Scientist: The target is DNA polymerase subunit beta from Desulfofervidus auxilii.

Target sequence: MKKLSKKEKEKIRLYFERQPEVIVVYLFGSQCQKEIKTPNDVDLAILLKEEISLRKLLQFRAELKRIIGISNLDIVVLNNAPPLLKYEIISSGEVILVKDDNIQFKFESQSYLHFFDTHYLRKVQDNYLLSDDS

Starting binder: PPEEKLEELAEFLYDVAERGPGEIDEEVLERLESFAEYFEERGGEGVPEPLYQLLERMIRYARRR

This is the structural model for those sequences.
Amino acid sequence: MKKLSKKEKEKIRLYFERQPEVIVVYLFGSQCQKEIKTPNDVDLAILLKEEISLRKLLQFRAELKRIIGISNLDIVVLNNAPPLLKYEIISSGEVILVKDDNIQFKFESQSYLHFFDTHYLRKVQDNYLLSDDS
Amino acid sequence: PPEEKLEELAEFLYDVAERGPGEIDEEVLERLESFAEYFEERGGEGVPEPLYQLLERMIRYARRR
């Protein structure tokens, strides 16, 4: 498939603008990789204010597939995503929609720091203190 | 020493992130910019990528407000 046009990105933005549960939307994956000219799919990540049901998530996906006329669209919920995935999305993805700059700021800051803490060795005392208790 | 400066950066970024965006006033922005200038003078080497990216994003966020 070709990369999404500005018009297609605007359709995605407007769709989520009308969804009160959704606060931030990112485009990520092959759509955002400069070296890839013919991406395989559309990968969206959403940050939610409140939990949604699986049924609602599937409804988002189905409706967007119809609106932009594509079959390969996936939606990832960021709220409980693994640290590496959050880091990859915020560092190399494209922001489609932000309804609350403060929520975006806190989410991104915490995601960078969480990834740093889990993937770069810090000089923080940890479970080795448990061995001293014996 | 570079290691001590990285620890100082990480602690500062963690503090700003925990307090929230309302805590990014002119004084905090100046300090963020001071860190960025320090590391740019050294070519950015030795700075863990997530810390450097976060530093730059906080600066951009503060400047847009």
């Amino acid at each position: 498939m070709k990369k999404l046009s500005k018009k297609e990105k605007e359709k995605i933005r407007l769709y989520f603008e009308r969804q009160p549960e959704v606060i931030v939307v990112y485009l990520f994956g092959s759509q955002c990789q400069k070296e890839i000219k013919t991406p395989n799919d559309v990968d969206l990540a959403i940050l939610l204010k409140e939990e949604i049901s699986l049924r609602k998530l599937l409804q988002f996906r189905a409706e967007l597939k119809r609106i932009i006329g594509i079959s390969n669209l996936d939606i990832v919920v960021l709220n409980n995503a693994p640290p590496l995935l959050k880091y990859e999305i915020i560092s190399s993805g494209e922001v489609i929609l932000v309804k609350d700059d403060n929520i975006q700021f806190k989410f991104e800051s915490q995601s960078y720091l969480h990834f740093f803490d889990t993937h770069y060795l810090r000089k923080v005392q940890d479970n080795y203190l448990l061995s001293d208790d014996s | 020493p570079p290691e001590e400066k990285l620890e100082e950066l990480a602690e500062f970024l963690y503090d700003v992130a925990e307090r929230g965006p309302g805590e990014i006033d002119e004084e905090v922005l100046e300090r963020l910019e001071s860190f960025a200038e320090y590391f740019e003078e050294r070519g950015g080497e030795g700075v863990p990528e997530p810390l450097y990216q976060l530093l730059e994003r906080m600066i951009r966020y503060a400047r847009r407000r």

Colleague: All structures and binding changes here are computed predictions, not measurements.

Scientist: Take binder mutations I24F, P50W and Q53F. Loop residue Ile24 touches target Phe105. In helix 3, Pro50 meets target Tyr87, Phe115, Phe116 and Tyr120, while Gln53 hydrogen-bonds to Tyr87. Harmful or helpful?

Colleague: Very harmful, the predictions say. No reliable complex emerges, perhaps because three new aromatics crowd the interface.

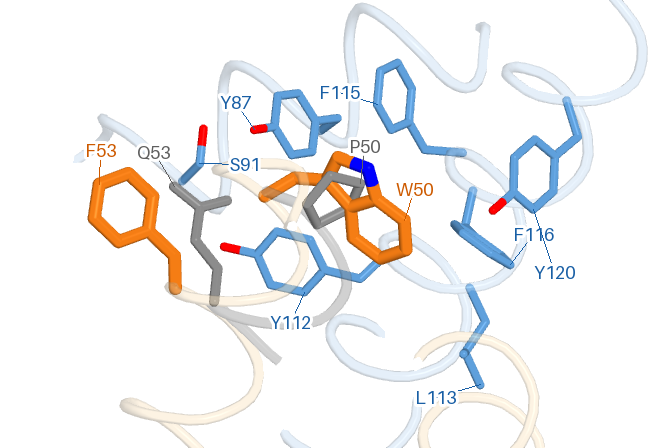
P50W and Q53F near target Tyr87, Tyr112 and Phe116, with old side chains gray, new ones orange and target residues blue. In every panel, a dashed line is a polar contact in that particular model; a bond that most other predictions lack is treated as absent in the text.

Scientist: Say whether P21I, I24M and P50A hurt or help. Loop residue Pro21 rests on target Asn102 and Phe105.

Colleague: Neither, as modelled, so the starting design remains the parent. Ile21 adds a backbone hydrogen bond to target Asn102, and Met24 keeps Phe105. Ala50 loses target Phe116 and Tyr120, and Gln53 its hydrogen bond. Gains and losses may cancel.

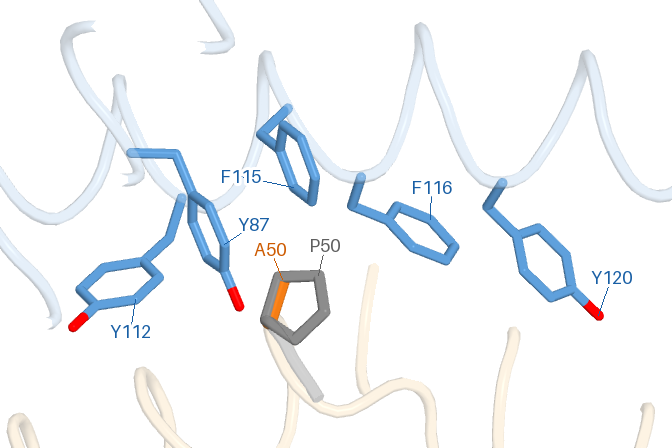
P50A beside target Tyr87, Phe115, Phe116 and Tyr120.

Scientist: Do E3K, P21T and L51M strengthen or weaken the complex? Glu3 in helix 1 has no lasting contact; Leu51 in helix 3 touches target Phe116.

Colleague: They're predicted to weaken it. Lys3 grazes target Val124, Thr21 gains hydrogen bonds to Asn102, and Met51 retains Phe116. Those contacts don't explain the decline.

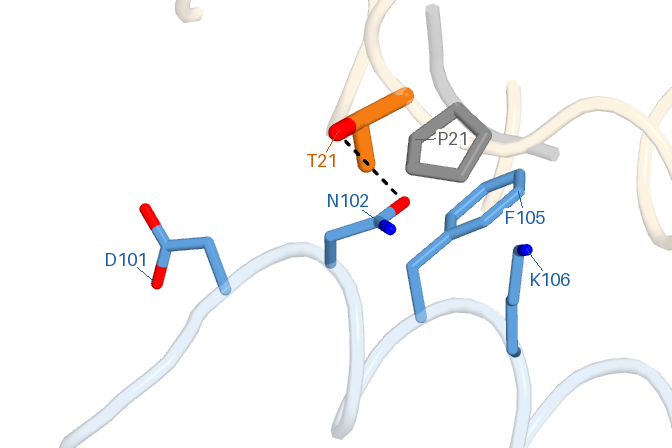
P21T beside target Asn102 and Phe105.

Scientist: Loop residue Pro48 lies against target Phe116 and Tyr120; Glu49, in helix 3, brushes Tyr87 and Tyr120. True or false: P48F with E49W costs binding.

Colleague: True, with a large predicted loss and no dependable placement. Two bulky rings may disrupt the turn into helix 3.

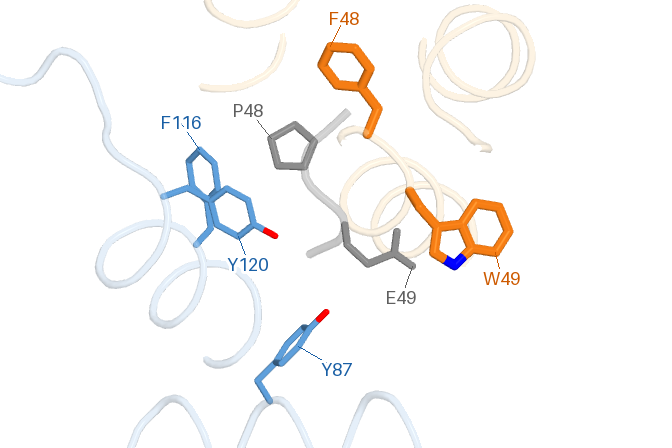
P48F and E49W overlaid on the parent's pose, near target Tyr87, Phe116 and Tyr120.

Scientist: Do E11A, I24L and Y61V improve binding? Glu11 in helix 1 has no stable partner. Ile24 and helix 3's Tyr61 touch target Phe105, and Tyr61 hydrogen-bonds to Asn102.

Colleague: Yes, in the model, and this becomes the parent. Ala11 stays free; Leu24 and Val61 touch target Phe105, without the Asn102 bond. In helix 1, Leu13 now reaches target Leu113, while Glu18 gains a salt bridge to Lys106 and a hydrogen bond to Gln110. The binder may settle better, though no single mutation can be credited.

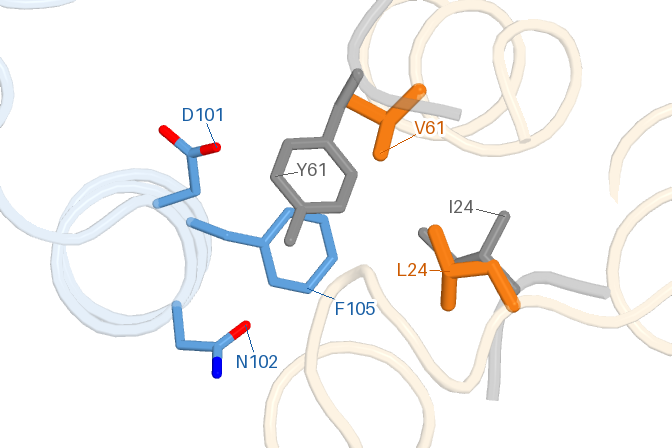
Y61V and I24L near target Asn102 and Phe105.

Scientist: Is complex formation favoured by L13D and P21L? Leu13 has that contact with target Leu113, and Pro21 still meets Asn102 and Phe105.

Colleague: Disfavoured, computationally. Leu21 adds target Asp101 and a backbone bond to Asn102, but Glu18 loses both interactions. Asp13 puts a charge against greasy target Leu113, which is probably costly.

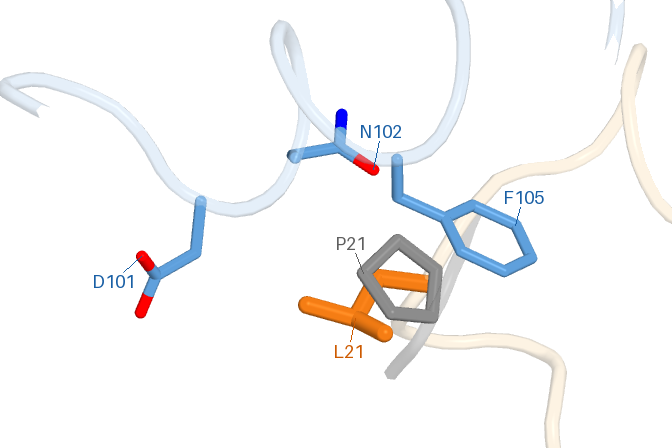
P21L beside target Asp101, Asn102 and Phe105.

Scientist: Are Y14S, P48F and V61F harmful or helpful? Tyr14 in helix 1 touches target Leu113 and hydrogen-bonds to Asp117. Pro48 covers target Phe116 and Tyr120, and Val61 touches Phe105.

Colleague: Very harmful, by prediction. Ser14 hardly reaches target Leu113, Phe48 loses Phe116, and Phe61 keeps Phe105. Leu13 and Glu18 lose their contacts too, suggesting helix 1 has loosened its grip.

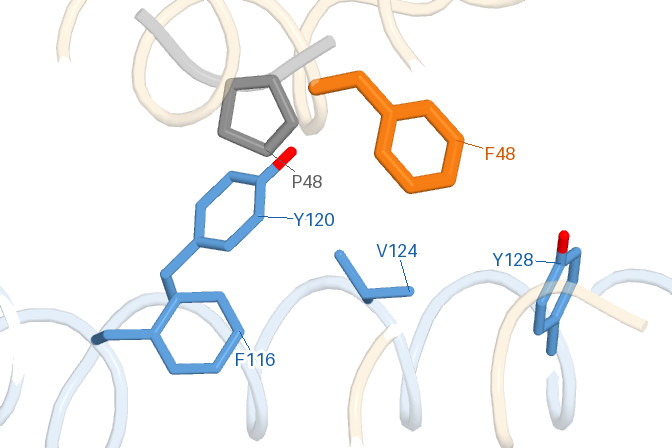
P48F near target Phe116 and Tyr120.

Scientist: Say whether P21I with G44R hurts or helps. Pro21 sits on target Asn102 and Phe105; loop residue Gly44 has no regular contact.

Colleague: It's predicted to help, giving a new parent. Ile21 adds target Asp101 and the backbone bond to Asn102, which proline, lacking an amide hydrogen, cannot donate. Glu18 swaps its salt bridge with target Lys106 for a backbone bond, while Ala10 and Leu13 lose packing. Arg44 makes no lasting contact. Ile21 may contribute, but it isn't isolated, and worse variants make that Asn102 bond too.

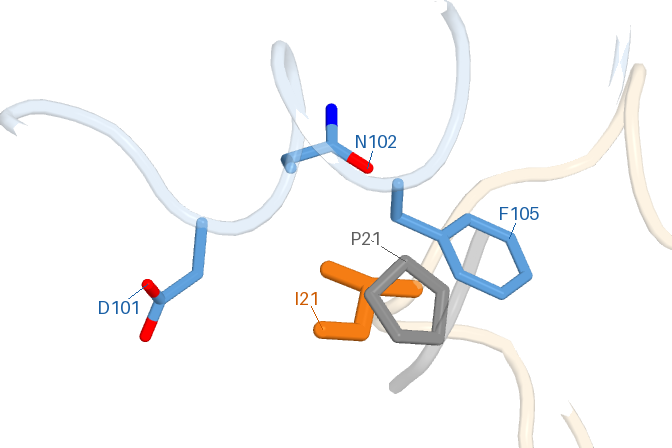
P21I beside target Asp101, Asn102 and Phe105.

Scientist: Do P48W and P50E strengthen or weaken the complex? Both prolines touch target Phe116 and Tyr120, with Pro50 also meeting Tyr87, Tyr112 and Phe115.

Colleague: They greatly weaken the modelled complex, leaving no credible arrangement. Bulk and charge probably suit this aromatic patch poorly.

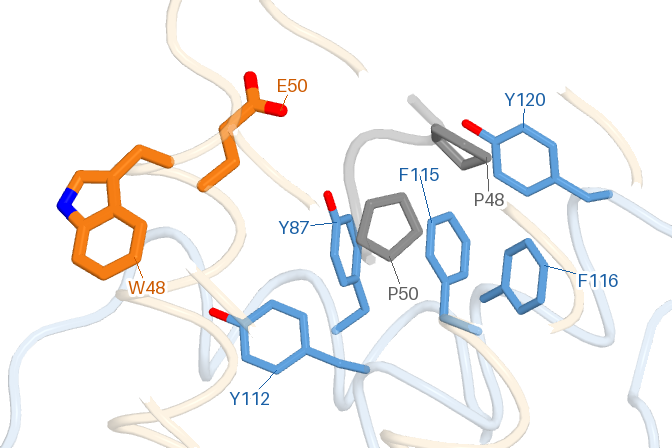
P50E and P48W overlaid on the parent's pose, near target Tyr87, Phe116 and Tyr120.

Scientist: Glu3 is free, Pro50 sits among those target rings, and Gln53 meets Tyr87 and Tyr112. True or false: E3I, P50V and Q53V cost binding.

Colleague: True, predicted binding falls. Ile3 skims target Tyr120 and Val124, and helix 1 gains packing, but Val50 loses Tyr120 and Val53 loses Tyr87. Valine's branching may also suit helix 3 poorly.

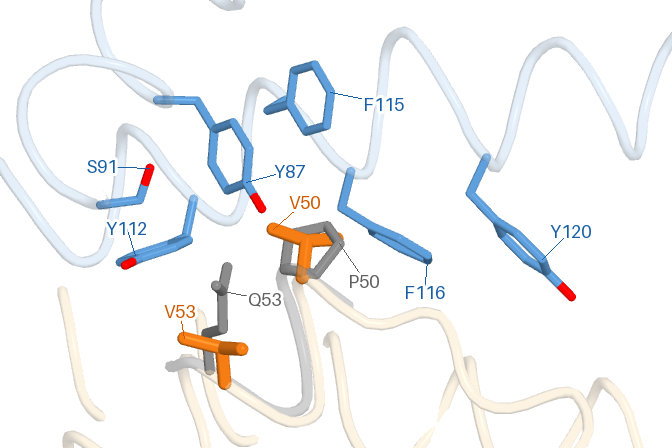
P50V and Q53V near target Tyr87, Tyr112 and Tyr120.

Scientist: Do Q53R, L54F and R57E, all in helix 3, improve binding? Gln53 bonds to target Tyr87; Leu54 touches Ser109, Tyr112 and Leu113. Arg57 forms a salt bridge with target Glu108 and hydrogen bonds to Tyr112 and the Ile90 backbone.

Colleague: No, predicted binding is far worse. Arg53 packs without that hydrogen bond, and Phe54 keeps the same neighbours. Glu57 loses arginine's whole network and faces negatively charged target Glu108, so repulsion is a likely contributor.

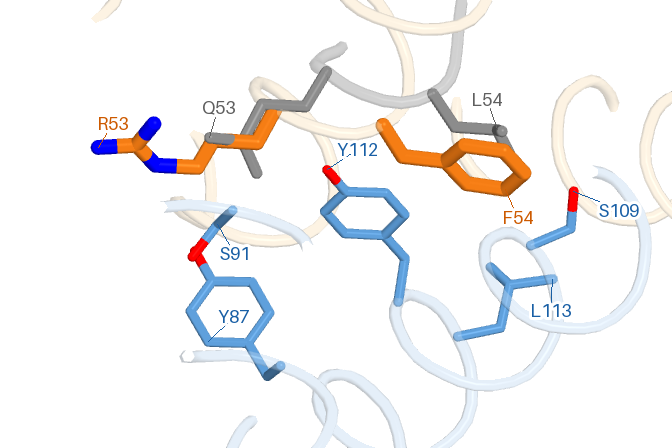
Q53R and L54F near target Tyr87, Ser109, Tyr112 and Leu113.

Scientist: Is the complex favoured by A11M, L13I and P48L? Ala11 is free, Leu13 grazes target Leu113, and Pro48 touches Phe116 and Tyr120.

Colleague: Disfavoured, in the model. The binder shifts, with Met11 on target Leu113, Ile13 on Ser109, and Leu48 on Tyr112 and Phe116. That placement presumably fits less well.

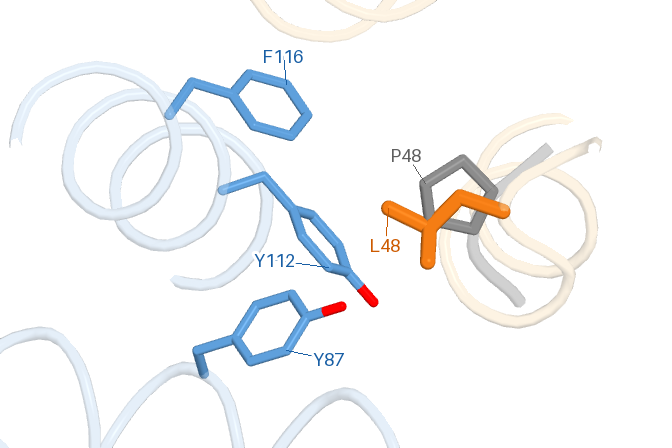
P48L near target Tyr87, Tyr112 and Phe116, with the old binder overlaid on the new pose.

Scientist: Are L13F and E18Q harmful or helpful? Leu13 only brushes target Leu113, and Glu18 has its backbone bond with Lys106.

Colleague: Severely harmful, the model suggests, with no trustworthy docking. Those modest contacts don't explain so large a loss.

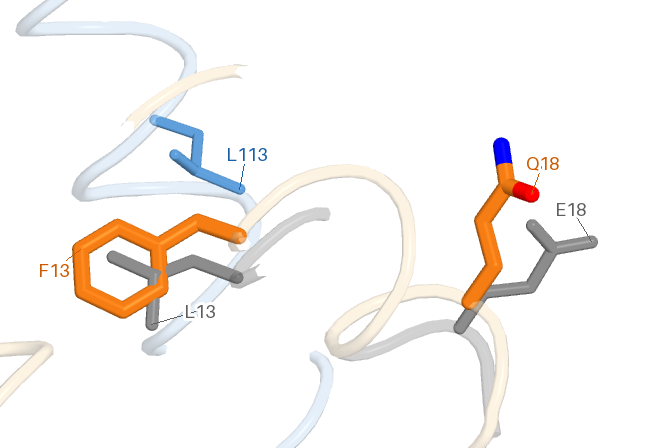
E18Q and L13F, shown with target Leu113.

Scientist: Say whether L13V, Y14F and L54K hurt or help. All three old residues border target Leu113; Tyr14 also bonds to Asp117, and Leu54 touches Ser109 and Tyr112.

Colleague: They're expected to hurt badly, and no convincing complex forms. Phe14 lacks the bonding hydroxyl, and Lys54 would probably bury a charge.

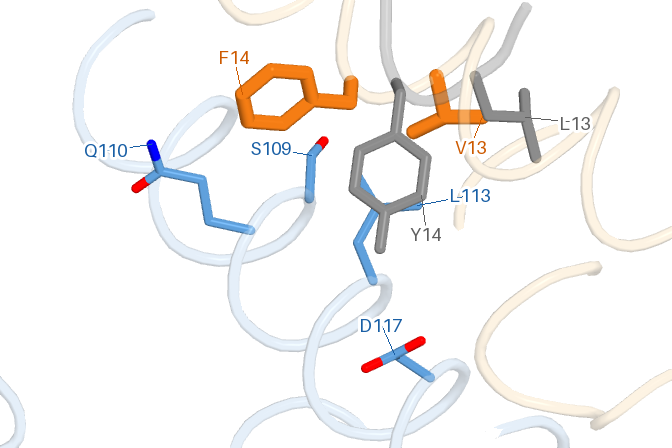
Y14F and L13V near target Leu113 and Asp117.

Scientist: Do G22A and Q53E strengthen or weaken the complex? Loop residue Gly22 skims target Asn102; Gln53 bonds to Tyr87 and touches Tyr112.

Colleague: Neither, by prediction, so the parent stays. Ala22 has no persistent contact, and Arg57 loses its bond to target Ile90. Glu53 preserves the Tyr87 bond and Tyr112 contact, plausibly because it resembles glutamine in shape.

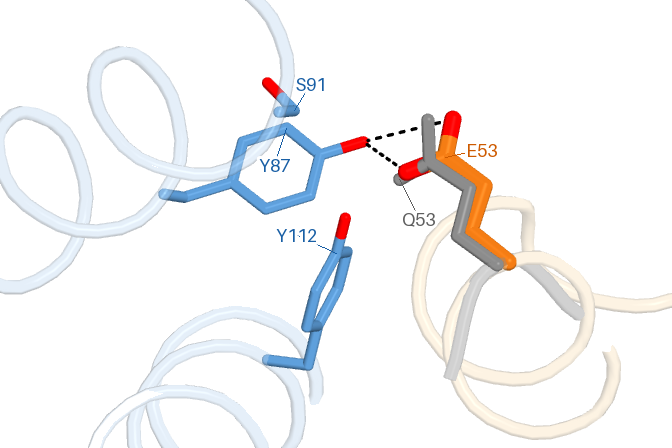
Q53E beside target Tyr87 and Tyr112.

Scientist: Ala10 in helix 1 grazes target Phe116, Tyr14 meets Leu113 and Asp117, and Gln53 bonds to Tyr87. True or false: A10I, Y14R and Q53L cost binding.

Colleague: False; predicted binding rises, and this becomes the parent. Ile10 packs against target Phe116, Arg14 keeps Leu113 and forms a salt bridge with Asp117, and Leu53 lies against Tyr87 and Tyr112. Binder Glu49 now bonds to target Tyr87 and Val16 reaches Phe105, though Arg57 loses its packing against Tyr112. Fuller hydrophobic contact and the charge pair probably share the credit.

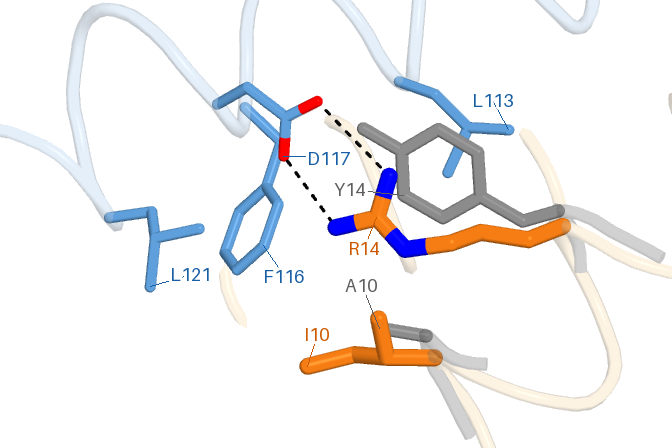
Y14R and A10I near target Leu113, Phe116 and Asp117.

Scientist: Do R14M, I21Y and R57H improve binding? The arginines pair with target Asp117 and Glu108 respectively, and Ile21 has its backbone bond to Asn102.

Colleague: No, modelled binding is much worse. All three still touch the target, but both salt bridges and that backbone bond disappear, along with Arg57's hydrogen bonds and the Val16 and Glu18 contacts. Packing alone seems a poor substitute.

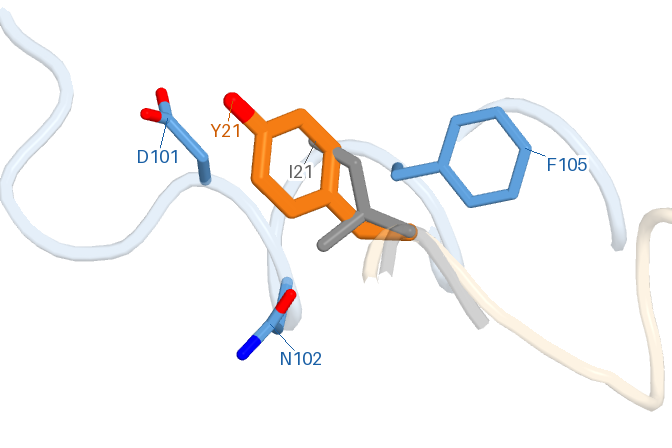
I21Y beside target Asp101, Asn102 and Phe105.

Scientist: Is the complex favoured by I21R, G22E and E30R? Ile21 touches target Asp101, Asn102 and Phe105. Gly22 and helix 2's Glu30 have no regular partners.

Colleague: Strongly disfavoured, computationally, with no reliable binding position. The new charges might disturb the loop or the fold, but the cause is uncertain.

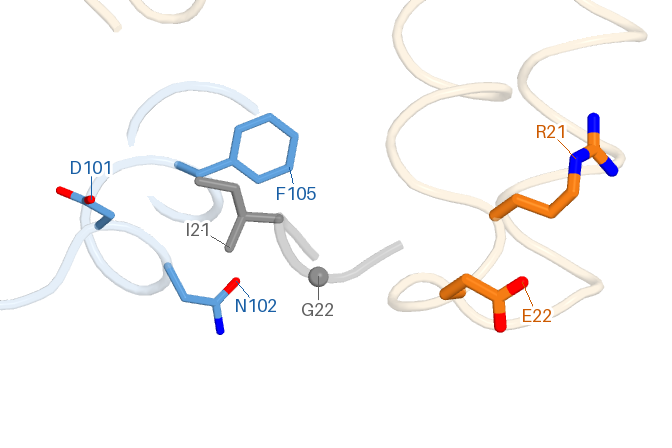
I21R and G22E overlaid on the parent's pose, near target Asp101, Asn102 and Phe105.

Scientist: Are I10L and L51Y harmful or helpful? Both old residues press on target Phe116.

Colleague: Very harmful, as predicted. Leu10 only grazes target Leu113 and Phe116. Tyr51 reaches Phe116 and Tyr120, but Pro50 loses Tyr120 and Glu49 its Tyr87 bond. The larger ring may displace its neighbours.

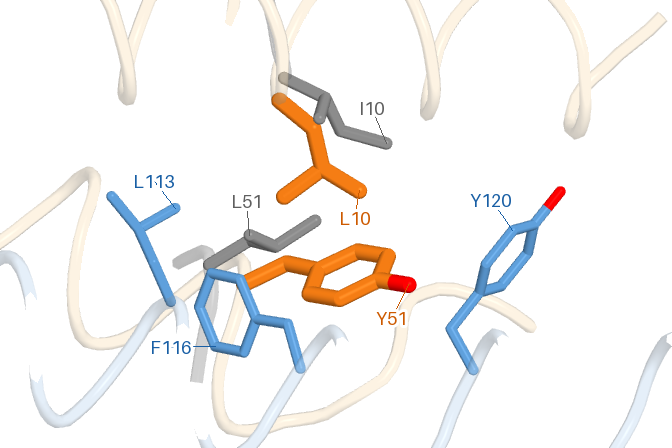
L51Y and I10L near target Leu113, Phe116 and Tyr120.

Scientist: Which design is best overall?

Colleague: The one carrying A10I, E11A, Y14R, P21I, I24L, G44R, Q53L and Y61V. It is predicted to bind far better than the start, with a confidently modelled interface.

Final binder: PPEEKLEELIAFLRDVAERGIGELDEEVLERLESFAEYFEERGREGVPEPLYLLLERMIRVARRR

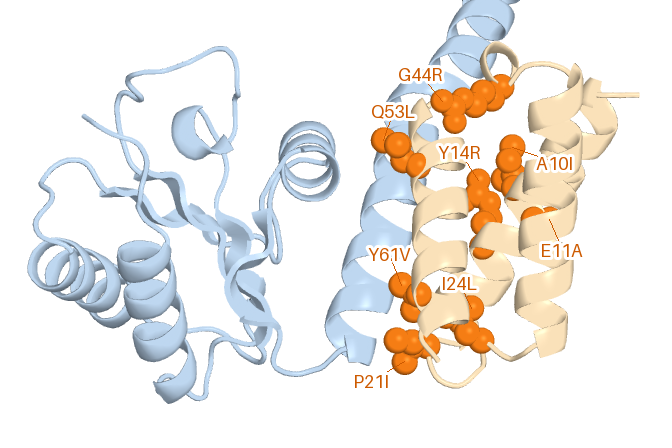
The final complex, with the target pale blue, the binder pale orange and side chains differing from the start as orange spheres.

Scientist: What does this target want from a binder?

Colleague: The predictions favour compact hydrophobic side chains against its exposed rings. Binder Pro48, Pro50, Leu51 and Ile10 cover the patch around target Phe116, while Leu53 and Leu54 flank Tyr112. Binder Val16, Ile21, Leu24 and Met58 surround target Phe105.

They also favour binder Arg57 against target Glu108 and Arg14 against Asp117, supported by hydrogen bonds from Glu49 to target Tyr87, Glu18 to Lys106, and the Ile21 backbone to Asn102.

They argue against large aromatics at binder positions 48 to 51, charges at 13, 50 or 54, and replacing Arg57. Since these mutations come in groups, each individual preference remains an inference.